The target is an oxidoreductase from Alphaproteobacteria, probably involved in sulfite reduction, and the sequence shown may be only one domain of it. The binder is a minibinder of 65 residues that lays two helices across the target. All of the structures, contacts and outcomes below come from computation; nobody has measured binding.

Target sequence: MPLIKNGAIAEDAWQFPADDAPLPGQGPVAISLERWQREREVLQARRAPLGLLVKSDTQVEDFAADLAEFELIALDFPTFRDGRPYSAARLLRERHGYTGELRAVGDVSRDQFLFMHRCGFDAFQVSSGGALEGWLRAVSEISIWYQPTGDPRGALGTLRHRRAAAE
Starting binder sequence: SKEEKMLEELEEAIEAFERLLAMIVKHYRRTKKKGEEAKKIFITGLENLIEMFKYDVERILKKYQ

Computed backbone of the complex, before any changes:
Amino acid sequence: MPLIKNGAIAEDAWQFPADDAPLPGQGPVAISLERWQREREVLQARRAPLGLLVKSDTQVEDFAADLAEFELIALDFPTFRDGRPYSAARLLRERHGYTGELRAVGDVSRDQFLFMHRCGFDAFQVSSGGALEGWLRAVSEISIWYQPTGDPRGALGTLRHRRAAAE
Amino acid sequence: SKEEKMLEELEEAIEAFERLLAMIVKHYRRTKKKGEEAKKIFITGLENLIEMFKYDVERILKKYQ
Repeated sequence: MPLIKNGAIAEDAWQFPADDAPLPGQGPVAISLERWQREREVLQARRAPLGLLVKSDTQVEDFAADLAEFELIALDFPTFRDGRPYSAARLLRERHGYTGELRAVGDVSRDQFLFMHRCGFDAFQVSSGGALEGWLRAVSEISIWYQPTGDPRGALGTLRHRRAAAE
Repeated sequence: SKEEKMLEELEEAIEAFERLLAMIVKHYRRTKKKGEEAKKIFITGLENLIEMFKYDVERILKKYQ
């Protein structure tokens, strides 16, 4: 599936093995919260980045203590009208200070890119190549209008998450 | 207190709602061509914001029951 990150098509090195499938020997993997809880020690022993795939009915508080373990959190939209992934994204960024990749997956709508971005999402998994051009146009239009012409926070070269997610 | 923490979280949710509402309205005002697509984006954005806020309030009230 195409991945849009930082306003452009990006390579996606992340693997999303099924809960009952063996973990790949190497490379970054994203797993369910249930699998993380069941296989914590094995997953922590890997020498590759870990990610978490979160269903919309999961409370952020159920995994907030472990955020430092994950370089990726992918929030699943069962439908683009579900408000729960938006709420989770805001909590992760604003209350818990999560600075890793926050990815929208599932039924994501390009028409809501601005809203998703403002809630804290910075990566978008596009379901088909036919939708990709529309996504790139939407991302480009937002970047033009909402990128400051100068460094708005005096630290454009830093990864201060607050600038990227909230303001 | 437990009640005071609940009120603080509600205030945070209200602030987020107000900020996002202002963003949606501002974006619609800046749209040069207000056709069916722009109107649909605006309305759907408001609906998504309302659903997010409803969930925020429900979560907070349940957390502090």

The site is mostly helical. Its nonpolar and aromatic part includes the target's Tyr86, Leu91, Leu114, Phe115, Ile142 and Trp145. Around these lie many positive charges, among them Arg81, Arg90, Arg95, Arg110, Arg118 and Arg137, with two negative ones, Glu94 and Asp111. The starting binder is the first incumbent, and each mutant is compared with the incumbent of its moment.

What happens when binder His27 to Pro and Asn48 to Arg are made together? His27, in helix 1, lies against the target's Leu114. Asn48, in helix 2, hydrogen-bonds with the target's Tyr86 and Gln112 and rests on Tyr86 and Phe115.

Result: The mutant is far inferior by the score, and the incumbent stays. The model settles on no reliable placement, so neither new residue has contacts to read. Proline commonly disrupts a helix, which may contribute, but the two mutations cannot be separated.

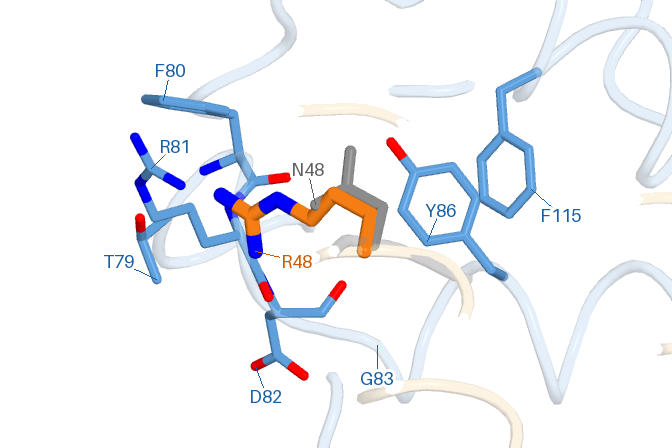
Binder Asn48 to Arg, laid onto the earlier pose, with the old side chain gray, the new one orange and target residues, including Arg81, Tyr86 and Phe115, blue. Here and below, any dashes link polar atoms that lie close in one sampled model; the text goes by what most predictions agree on, which may be fewer bonds.

Does the incumbent gain from Leu20 to Asp in helix 1 with Asn48 to Ser in helix 2? Leu20 sits on the target's Phe115 and Arg118; Asn48 has the contacts just described.

Result: This mutant is more likely to bind, by the model, and becomes the incumbent, carrying Asp20 and Ser48. Asp20 forms salt bridges with the target's Arg90 and Arg118 and still touches Phe115. Ser48 keeps Tyr86 and Phe115 but loses the bond to Gln112. The pose also shifts. A negative charge between two arginines plausibly helps, though the serine may share the effect.

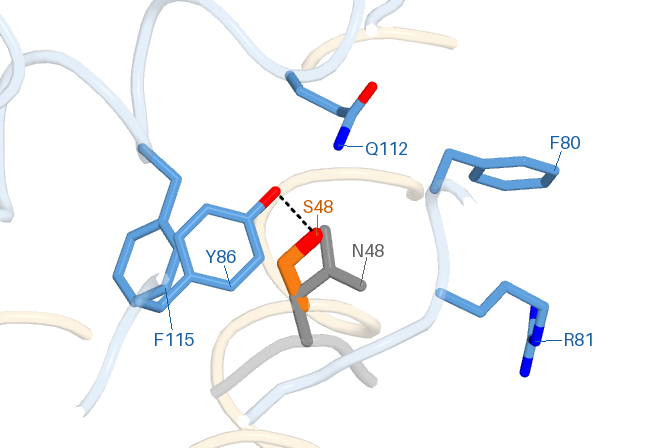
Binder Asn48 to Ser, near the target's Tyr86, Gln112 and Phe115.

Next come His27 to Asn and Ser48 back to Asn. In the incumbent, His27 lies against the target's Leu114 and Trp145, while Ser48 hydrogen-bonds with Tyr86 and touches Phe115. Is a smaller polar residue enough at 27?

Result: The mutant is expected to be a much weaker binder, so Asp20 and Ser48 stay with His27. Asn27 only grazes Leu114, Arg118 and Trp145, and the neighboring Met23 and Arg30 lose contacts with Leu114 and Trp145. Asn48 keeps the same partners as Ser48. Losing the aromatic ring beside nonpolar residues is a likely cause.

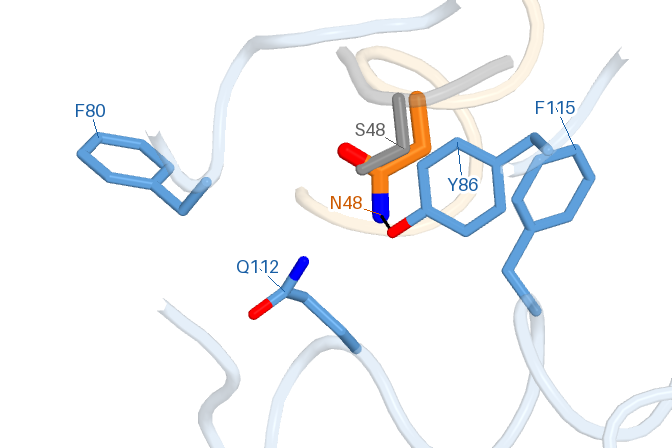
Binder Ser48 to Asn, near the target's Tyr86, Gln112 and Phe115.

Can an aromatic residue replace the charge at 20? The mutations are Asp20 to Tyr and, again, Ser48 to Asn. Asp20 pairs with the target's Arg90 and Arg118 and touches Phe115; Ser48 bonds with Tyr86.

Result: By the score the mutant is inferior, and the incumbent is kept. Tyr20 actually touches more, lying on Arg90, Phe115, Arg118 and Cys119, and Asn48 holds its usual contacts. The likely loss is the negative charge facing two arginines, which contact area does not replace.

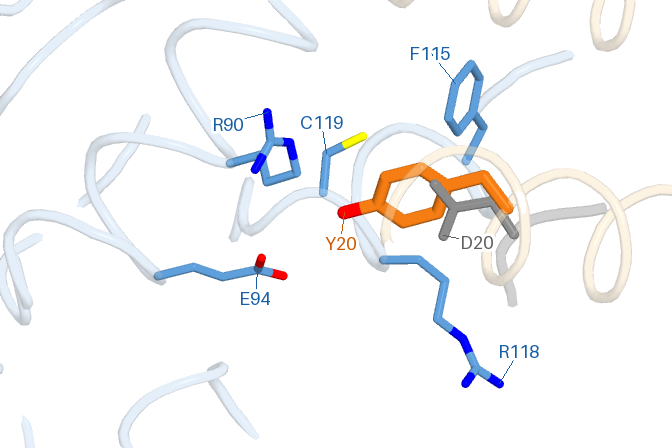
Binder Asp20 to Tyr, among the target's Arg90, Phe115, Arg118 and Cys119.

Consider Glu12 to Tyr in helix 1 and Arg59 to Leu near the end of helix 2. Glu12 makes a salt bridge with the target's Arg95. Arg59 sits near that same arginine, like charge facing like. Does removing both charges balance out?

Result: It does not: the mutant is far less likely to bind, by the model, and is dropped. Tyr12 hydrogen-bonds with the target's Glu94 and rests on Arg160, Leu59 merely brushes Gln59, and binder Glu15 gains a salt bridge with Arg163. Losing Glu12's charge opposite Arg95 probably matters, though Leu59 may add to the harm.

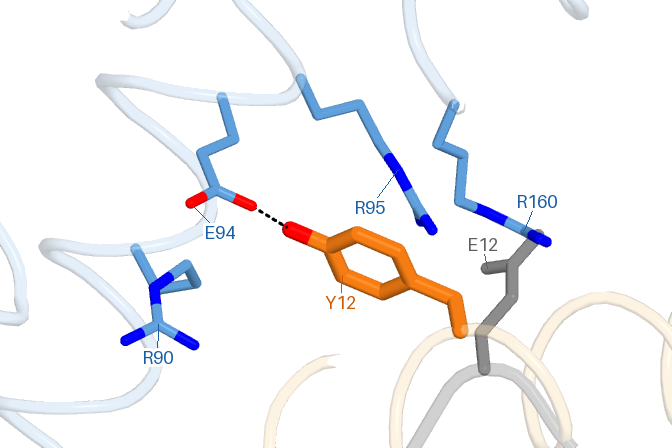
Binder Glu12 to Tyr, near the target's Glu94, Arg95 and Arg160.

How much does the charge at 19 matter? The mutations are Arg19 to Met in helix 1 and Leu49 to Val in helix 2. Arg19 pairs with the target's Glu94 but also sits near Arg90 and Arg118, which share its charge. Leu49 lies on Phe115.

Result: The two are about equal by the score, so the incumbent remains. Met19 moves to the target's Leu159, and Val49 still rests on Phe115. The pose shifts, Glu47 loses its salt bridge with Arg81, and Ile24 gains Leu114. These mixed changes do not explain the tie.

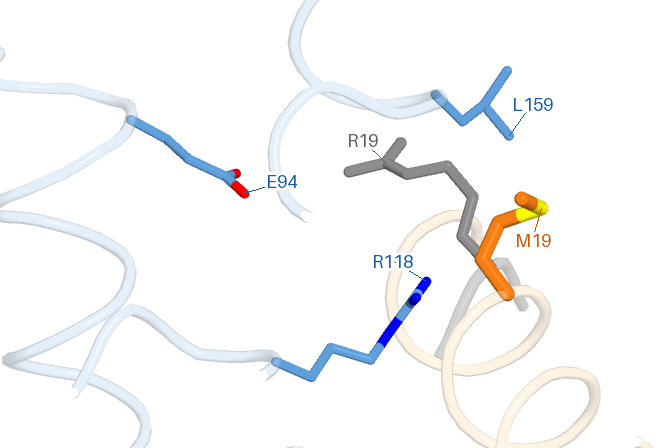
Binder Arg19 to Met, near the target's Glu94, Arg118 and Leu159.

What follows from Glu47 to Leu and Ser48 to Gln, neighbors in helix 2? Glu47 makes a salt bridge with the target's Arg81, and Ser48 bonds with Tyr86 while touching Phe115.

Result: The mutant is expected to bind far more weakly, and neither mutation is carried forward. Leu47 finds no lasting partner on the target. Gln48 keeps the old contacts and adds Gln112. Swapping a charge for an unpartnered nonpolar side chain may be costly, but the larger residue at 48 is not cleared of blame.

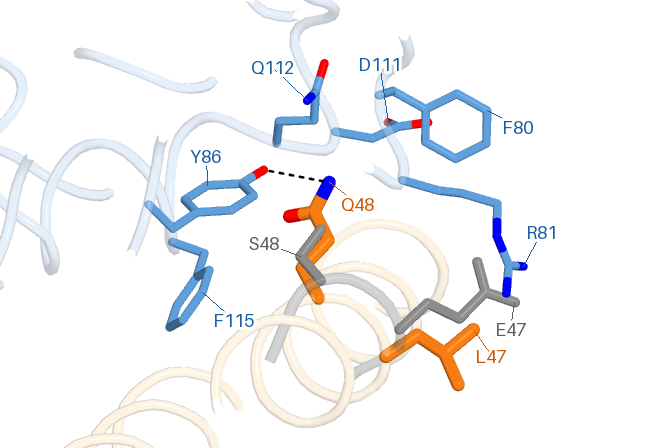
Binder Glu47 to Leu and Ser48 to Gln, near the target's Arg81, Tyr86, Gln112 and Phe115.

Would shorter side chains serve at two acidic positions of helix 1? Glu12 to Asp keeps the charge; Asp20 to Ser removes it. Glu12 pairs with the target's Arg95, and Asp20 with Arg90 and Arg118.

Result: The mutant is far inferior by the score, leaving Glu12 and Asp20 in place. Neither Asp12 nor Ser20 holds a steady contact, and the pose shifts. The likely reason is that the ionic links to the target's arginines are gone: aspartate is shorter than glutamate, and serine has no charge.

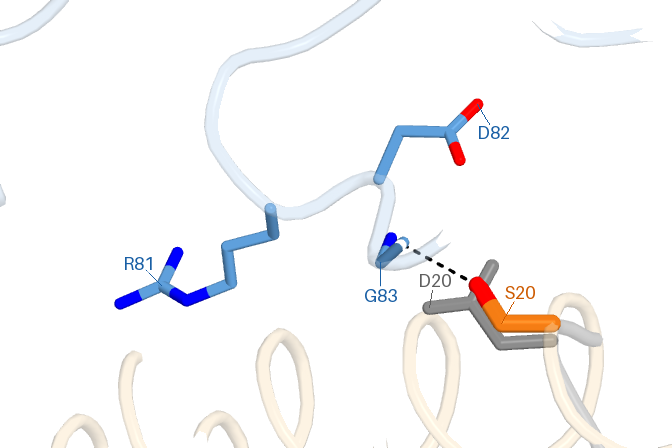
Binder Asp20 to Ser, with the old binder laid onto the new pose, near the target's Arg81, Asp82 and Gly83.

Now take Arg30 to Lys in helix 1 and Asp56 to Pro in helix 2. Arg30 lies against the target's Trp145; Asp56 hydrogen-bonds with Ser87. Does the interface tolerate both?

Result: The mutant is less likely to bind, by the model, and the incumbent holds. Lys30 shifts to the target's Tyr146, and Pro56 just skims Ser87. Glu9 and Glu12 also lose their salt bridges with Arg95. Proline's side chain cannot hydrogen-bond, a probable part of the loss, though Lys30 may share it.

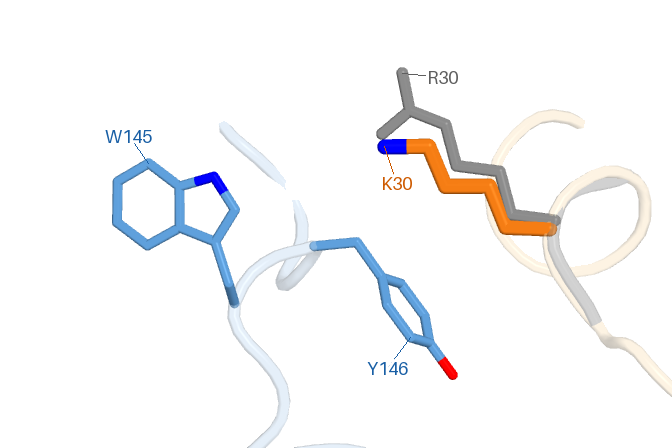
Binder Arg30 to Lys, near the target's Trp145 and Tyr146.

What if nonpolar bulk is trimmed in both helices, by Met23 to Gly and Ile41 to Val? Met23 rests on the target's Leu114 and Arg118, and Ile41 on Leu114.

Result: The mutant is superior by the score and becomes the incumbent, adding Gly23 and Val41 to Asp20 and Ser48. Gly23 barely meets Arg118, while Val41 keeps Leu114. Binder Arg19 is also no longer crowded against the like-charged Arg118. The contacts do not really explain the gain, since glycine gives up packing and usually makes a helix less stable.

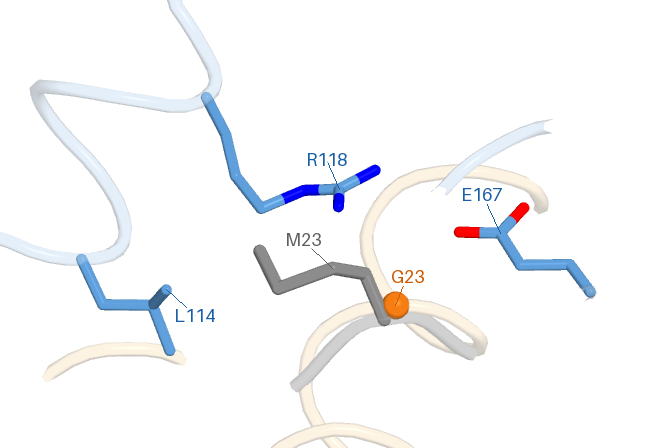
Binder Met23 to Gly, near the target's Leu114, Arg118 and Glu167.

Position 19 returns with Arg19 to Ile, alongside Lys26 to Arg, both in helix 1. Arg19 now pairs with the target's Glu94, has Arg90 nearby, and its backbone hydrogen-bonds with Arg118. Lys26 has no steady contact. Is this another tie?

Result: No, it is expected to be a weaker binder, and the incumbent stays. Ile19 rests on the target's Leu159, Arg26 remains without a partner, and Glu15 gains a salt bridge with Arg163. Losing the pairing with Glu94 may count here, although Met19 lost it too without a net cost in an earlier background.

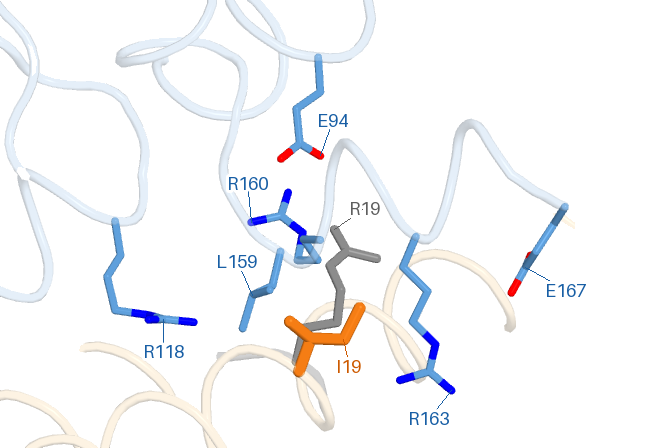
Binder Arg19 to Ile, near the target's Glu94, Arg118 and Leu159.

How does the incumbent respond to Arg30 to Met and Met52 to Pro? Arg30 lies on the target's Trp145. Met52, within helix 2, touches Tyr86, Ser87, Phe115 and Cys119.

Result: By the model, the mutant is far less likely to bind, and it is set aside. No trustworthy pose emerges, so the new contacts are unknown. A proline within helix 2 is a reasonable suspect, but Met30 is not excluded.

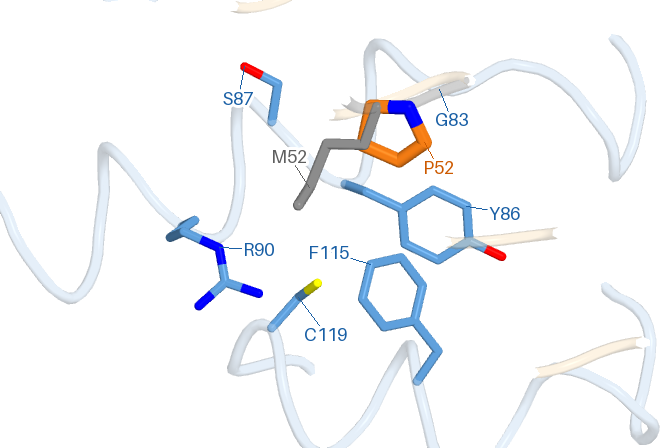
Binder Met52 to Pro, near the target's Tyr86, Ser87, Phe115 and Cys119.

A subtler pair is Ile24 to Val in helix 1 and Arg59 to Asn in helix 2. Ile24 rests on the target's Phe115, while Arg59 lightly touches Gln59, Ser87 and Leu91. Can so small a trim matter?

Result: The mutant is inferior by the score, so Ile24 and Arg59 remain. Val24 only skims Phe115 and Arg118, and Asn59 just reaches Gln59, though His27 gains Ile142. The smaller valine probably fills less space beside Phe115; Asn59's share is unknown.

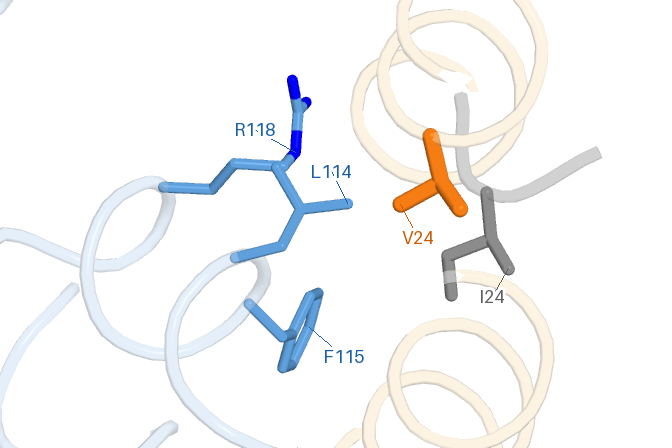
Binder Ile24 to Val, near the target's Leu114, Phe115 and Arg118.

Helix 2 is now changed by Glu37 to Tyr and Met52 to Val. Glu37 makes salt bridges with the target's Arg110 and Arg137; Met52 covers Tyr86, Ser87, Phe115 and Cys119. Do new contacts compensate?

Result: Apparently not, as the mutant is expected to be a weaker binder and the incumbent survives. Tyr37's side chain hydrogen-bonds to the backbone of Arg110 and lies near Ala138. Val52 gains Gly83 but loses Cys119. Lys40 gains a salt bridge with Asp111, while Ser48 loses its bond with Tyr86. The missing negative charge at 37 is a likely factor.

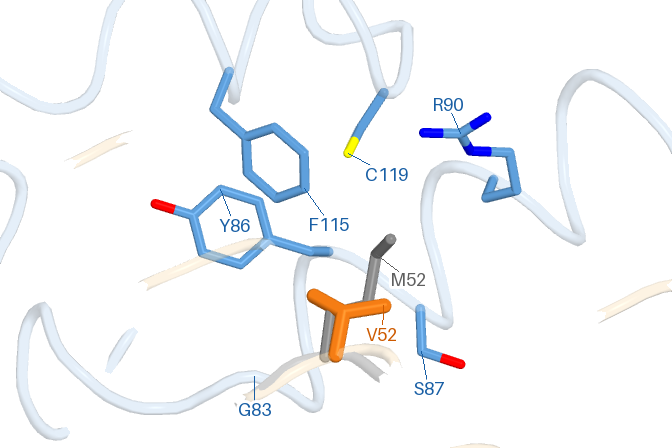
Binder Met52 to Val, near the target's Gly83, Tyr86, Phe115 and Cys119.

If charge matters at 37, does Glu37 to Asp preserve it, when joined by Ser48 to Trp? Glu37 pairs with the target's Arg110 and Arg137, and Ser48 bonds with Tyr86 beside Phe115.

Result: The mutant is far inferior by the score, and both old residues stay. Asp37 has no lasting contact. Trp48's side chain hydrogen-bonds to the backbone of Phe80 and spreads over Tyr86, Asp111, Gln112 and Phe115, while Thr44 loses Asp111 and Gln112. The shorter acid probably falls short of its arginines, but the bulky tryptophan may also do harm.

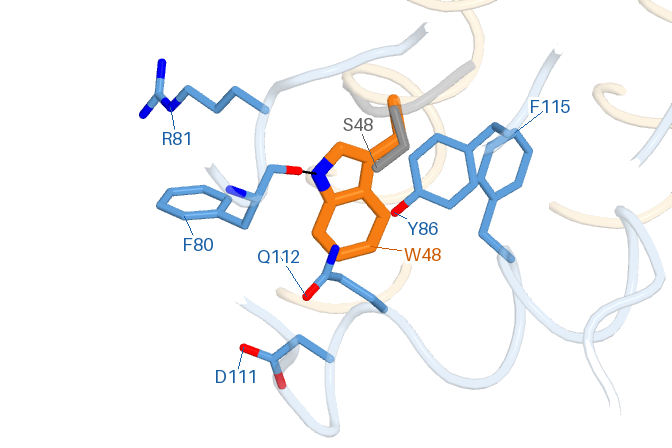
Binder Ser48 to Trp, near the target's Phe80, Tyr86, Asp111, Gln112 and Phe115.

What do Glu9 to Gln and Ala16 to Val do in helix 1? Both old residues touch the target only lightly, Glu9 at Arg95 and Ala16 at Arg90.

Result: The mutant is about as likely to bind as the incumbent, by the model, so nothing is carried forward. Gln9 keeps a faint touch on Arg95, Val16 settles on Arg90, and Met52 loses Cys119. Such slight contacts at the outset probably leave little to lose.

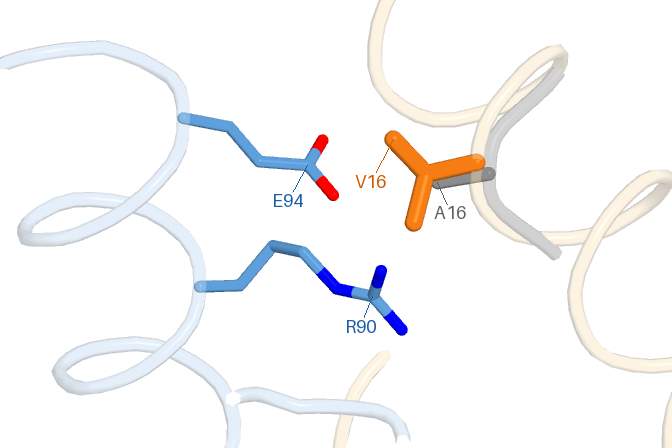
Binder Ala16 to Val, near the target's Arg90 and Glu94.

Two charged residues of helix 2 change next, by Lys40 to Arg and Glu51 to Ala. Lys40 lies against the target's Asp111; Glu51 has only marginal contact with Arg81 and Gly83. Which way does the balance tip?

Result: The mutant is expected to be a stronger binder and becomes the incumbent, now with Arg40 and Ala51 as well. Arg40 forms a salt bridge with Asp111 despite the nearby, like-charged Arg110. Ala51 keeps the same marginal contacts. The new ionic pair may explain the gain, but the alanine's part is not isolated.

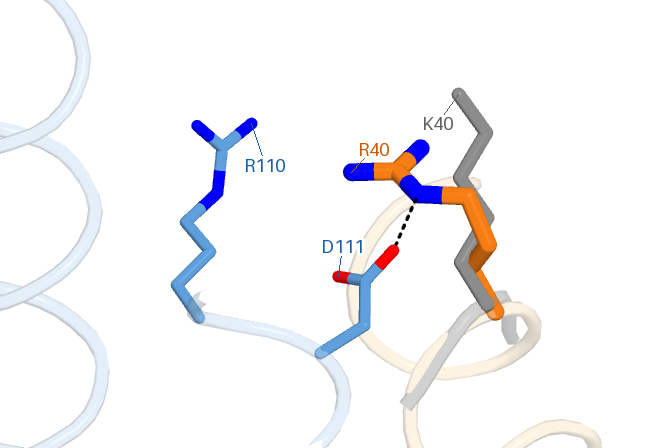
Binder Lys40 to Arg, near the target's Arg110 and Asp111.

Finally, can nonpolar residues be reshaped and enlarged in helix 2, by Leu49 to Ile and Ala51 to Leu? Leu49 lies on the target's Phe115, and Ala51 barely reaches Arg81 and Gly83.

Result: The mutant is less likely to bind, by the model, and the incumbent stands. Ile49 still rests on Phe115, and Leu51 now lies on Arg81. Ile24 trades Phe115 for Leu114, and Met52 loses Cys119. A nonpolar leucine against a charged arginine is a poor match, which may contribute.

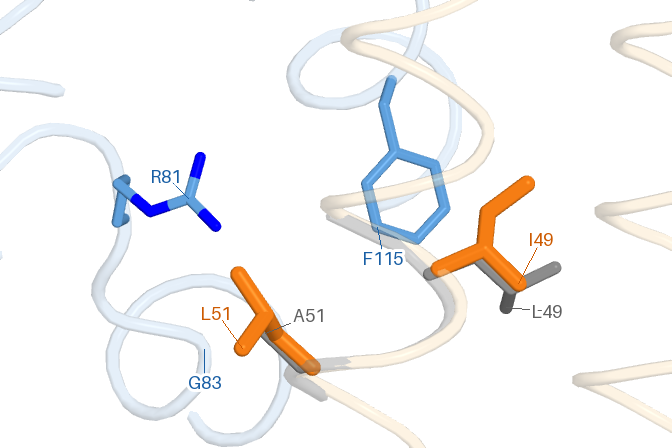
Binder Leu49 to Ile and Ala51 to Leu, near the target's Arg81, Gly83 and Phe115.

The overall best is therefore the mutant with Arg40 and Ala51, which also carries Asp20, Gly23, Val41 and Ser48. By the score it is far superior to the starting binder, and its predicted interface is confident.

Final binder sequence: SKEEKMLEELEEAIEAFERDLAGIVKHYRRTKKKGEEAKRVFITGLESLIAMFKYDVERILKKYQ

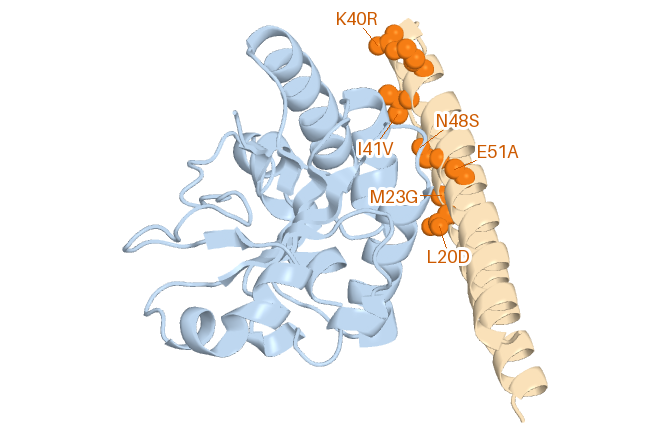
The whole final complex, with the target pale blue, the binder pale orange, and the side chains that differ from the start shown as orange spheres.

What does this target want from a binder? The predictions favor acids facing its arginines: Glu12 toward Arg95, Asp20 toward Arg90 and Arg118, and Glu37 toward Arg110 and Arg137. Length seems to matter as well as charge, since aspartate at 12 or 37 loses contact, though each was tried with a second mutation. At 40, arginine suits the target's Asp111.

Around Phe115, the predictions favor nonpolar side chains at 24, 49 and 52, with isoleucine and methionine the better-supported choices at 24 and 52. His27 and Arg30 appear worth keeping near Leu114 and Trp145. Small Ser48 sits in every improved design, while Arg, Asn, Gln and Trp there never bring a gain, always in company with another mutation.

Proline is best avoided inside either helix: at 27, 52 and 56 it always accompanies a loss. So is trading a paired charge for extra contact area. Some questions stay open: position 19 gives mixed results, the benefit of Gly23 with Val41 lacks a clear explanation, and 9 and 16 appear tolerant of the one change tried at each.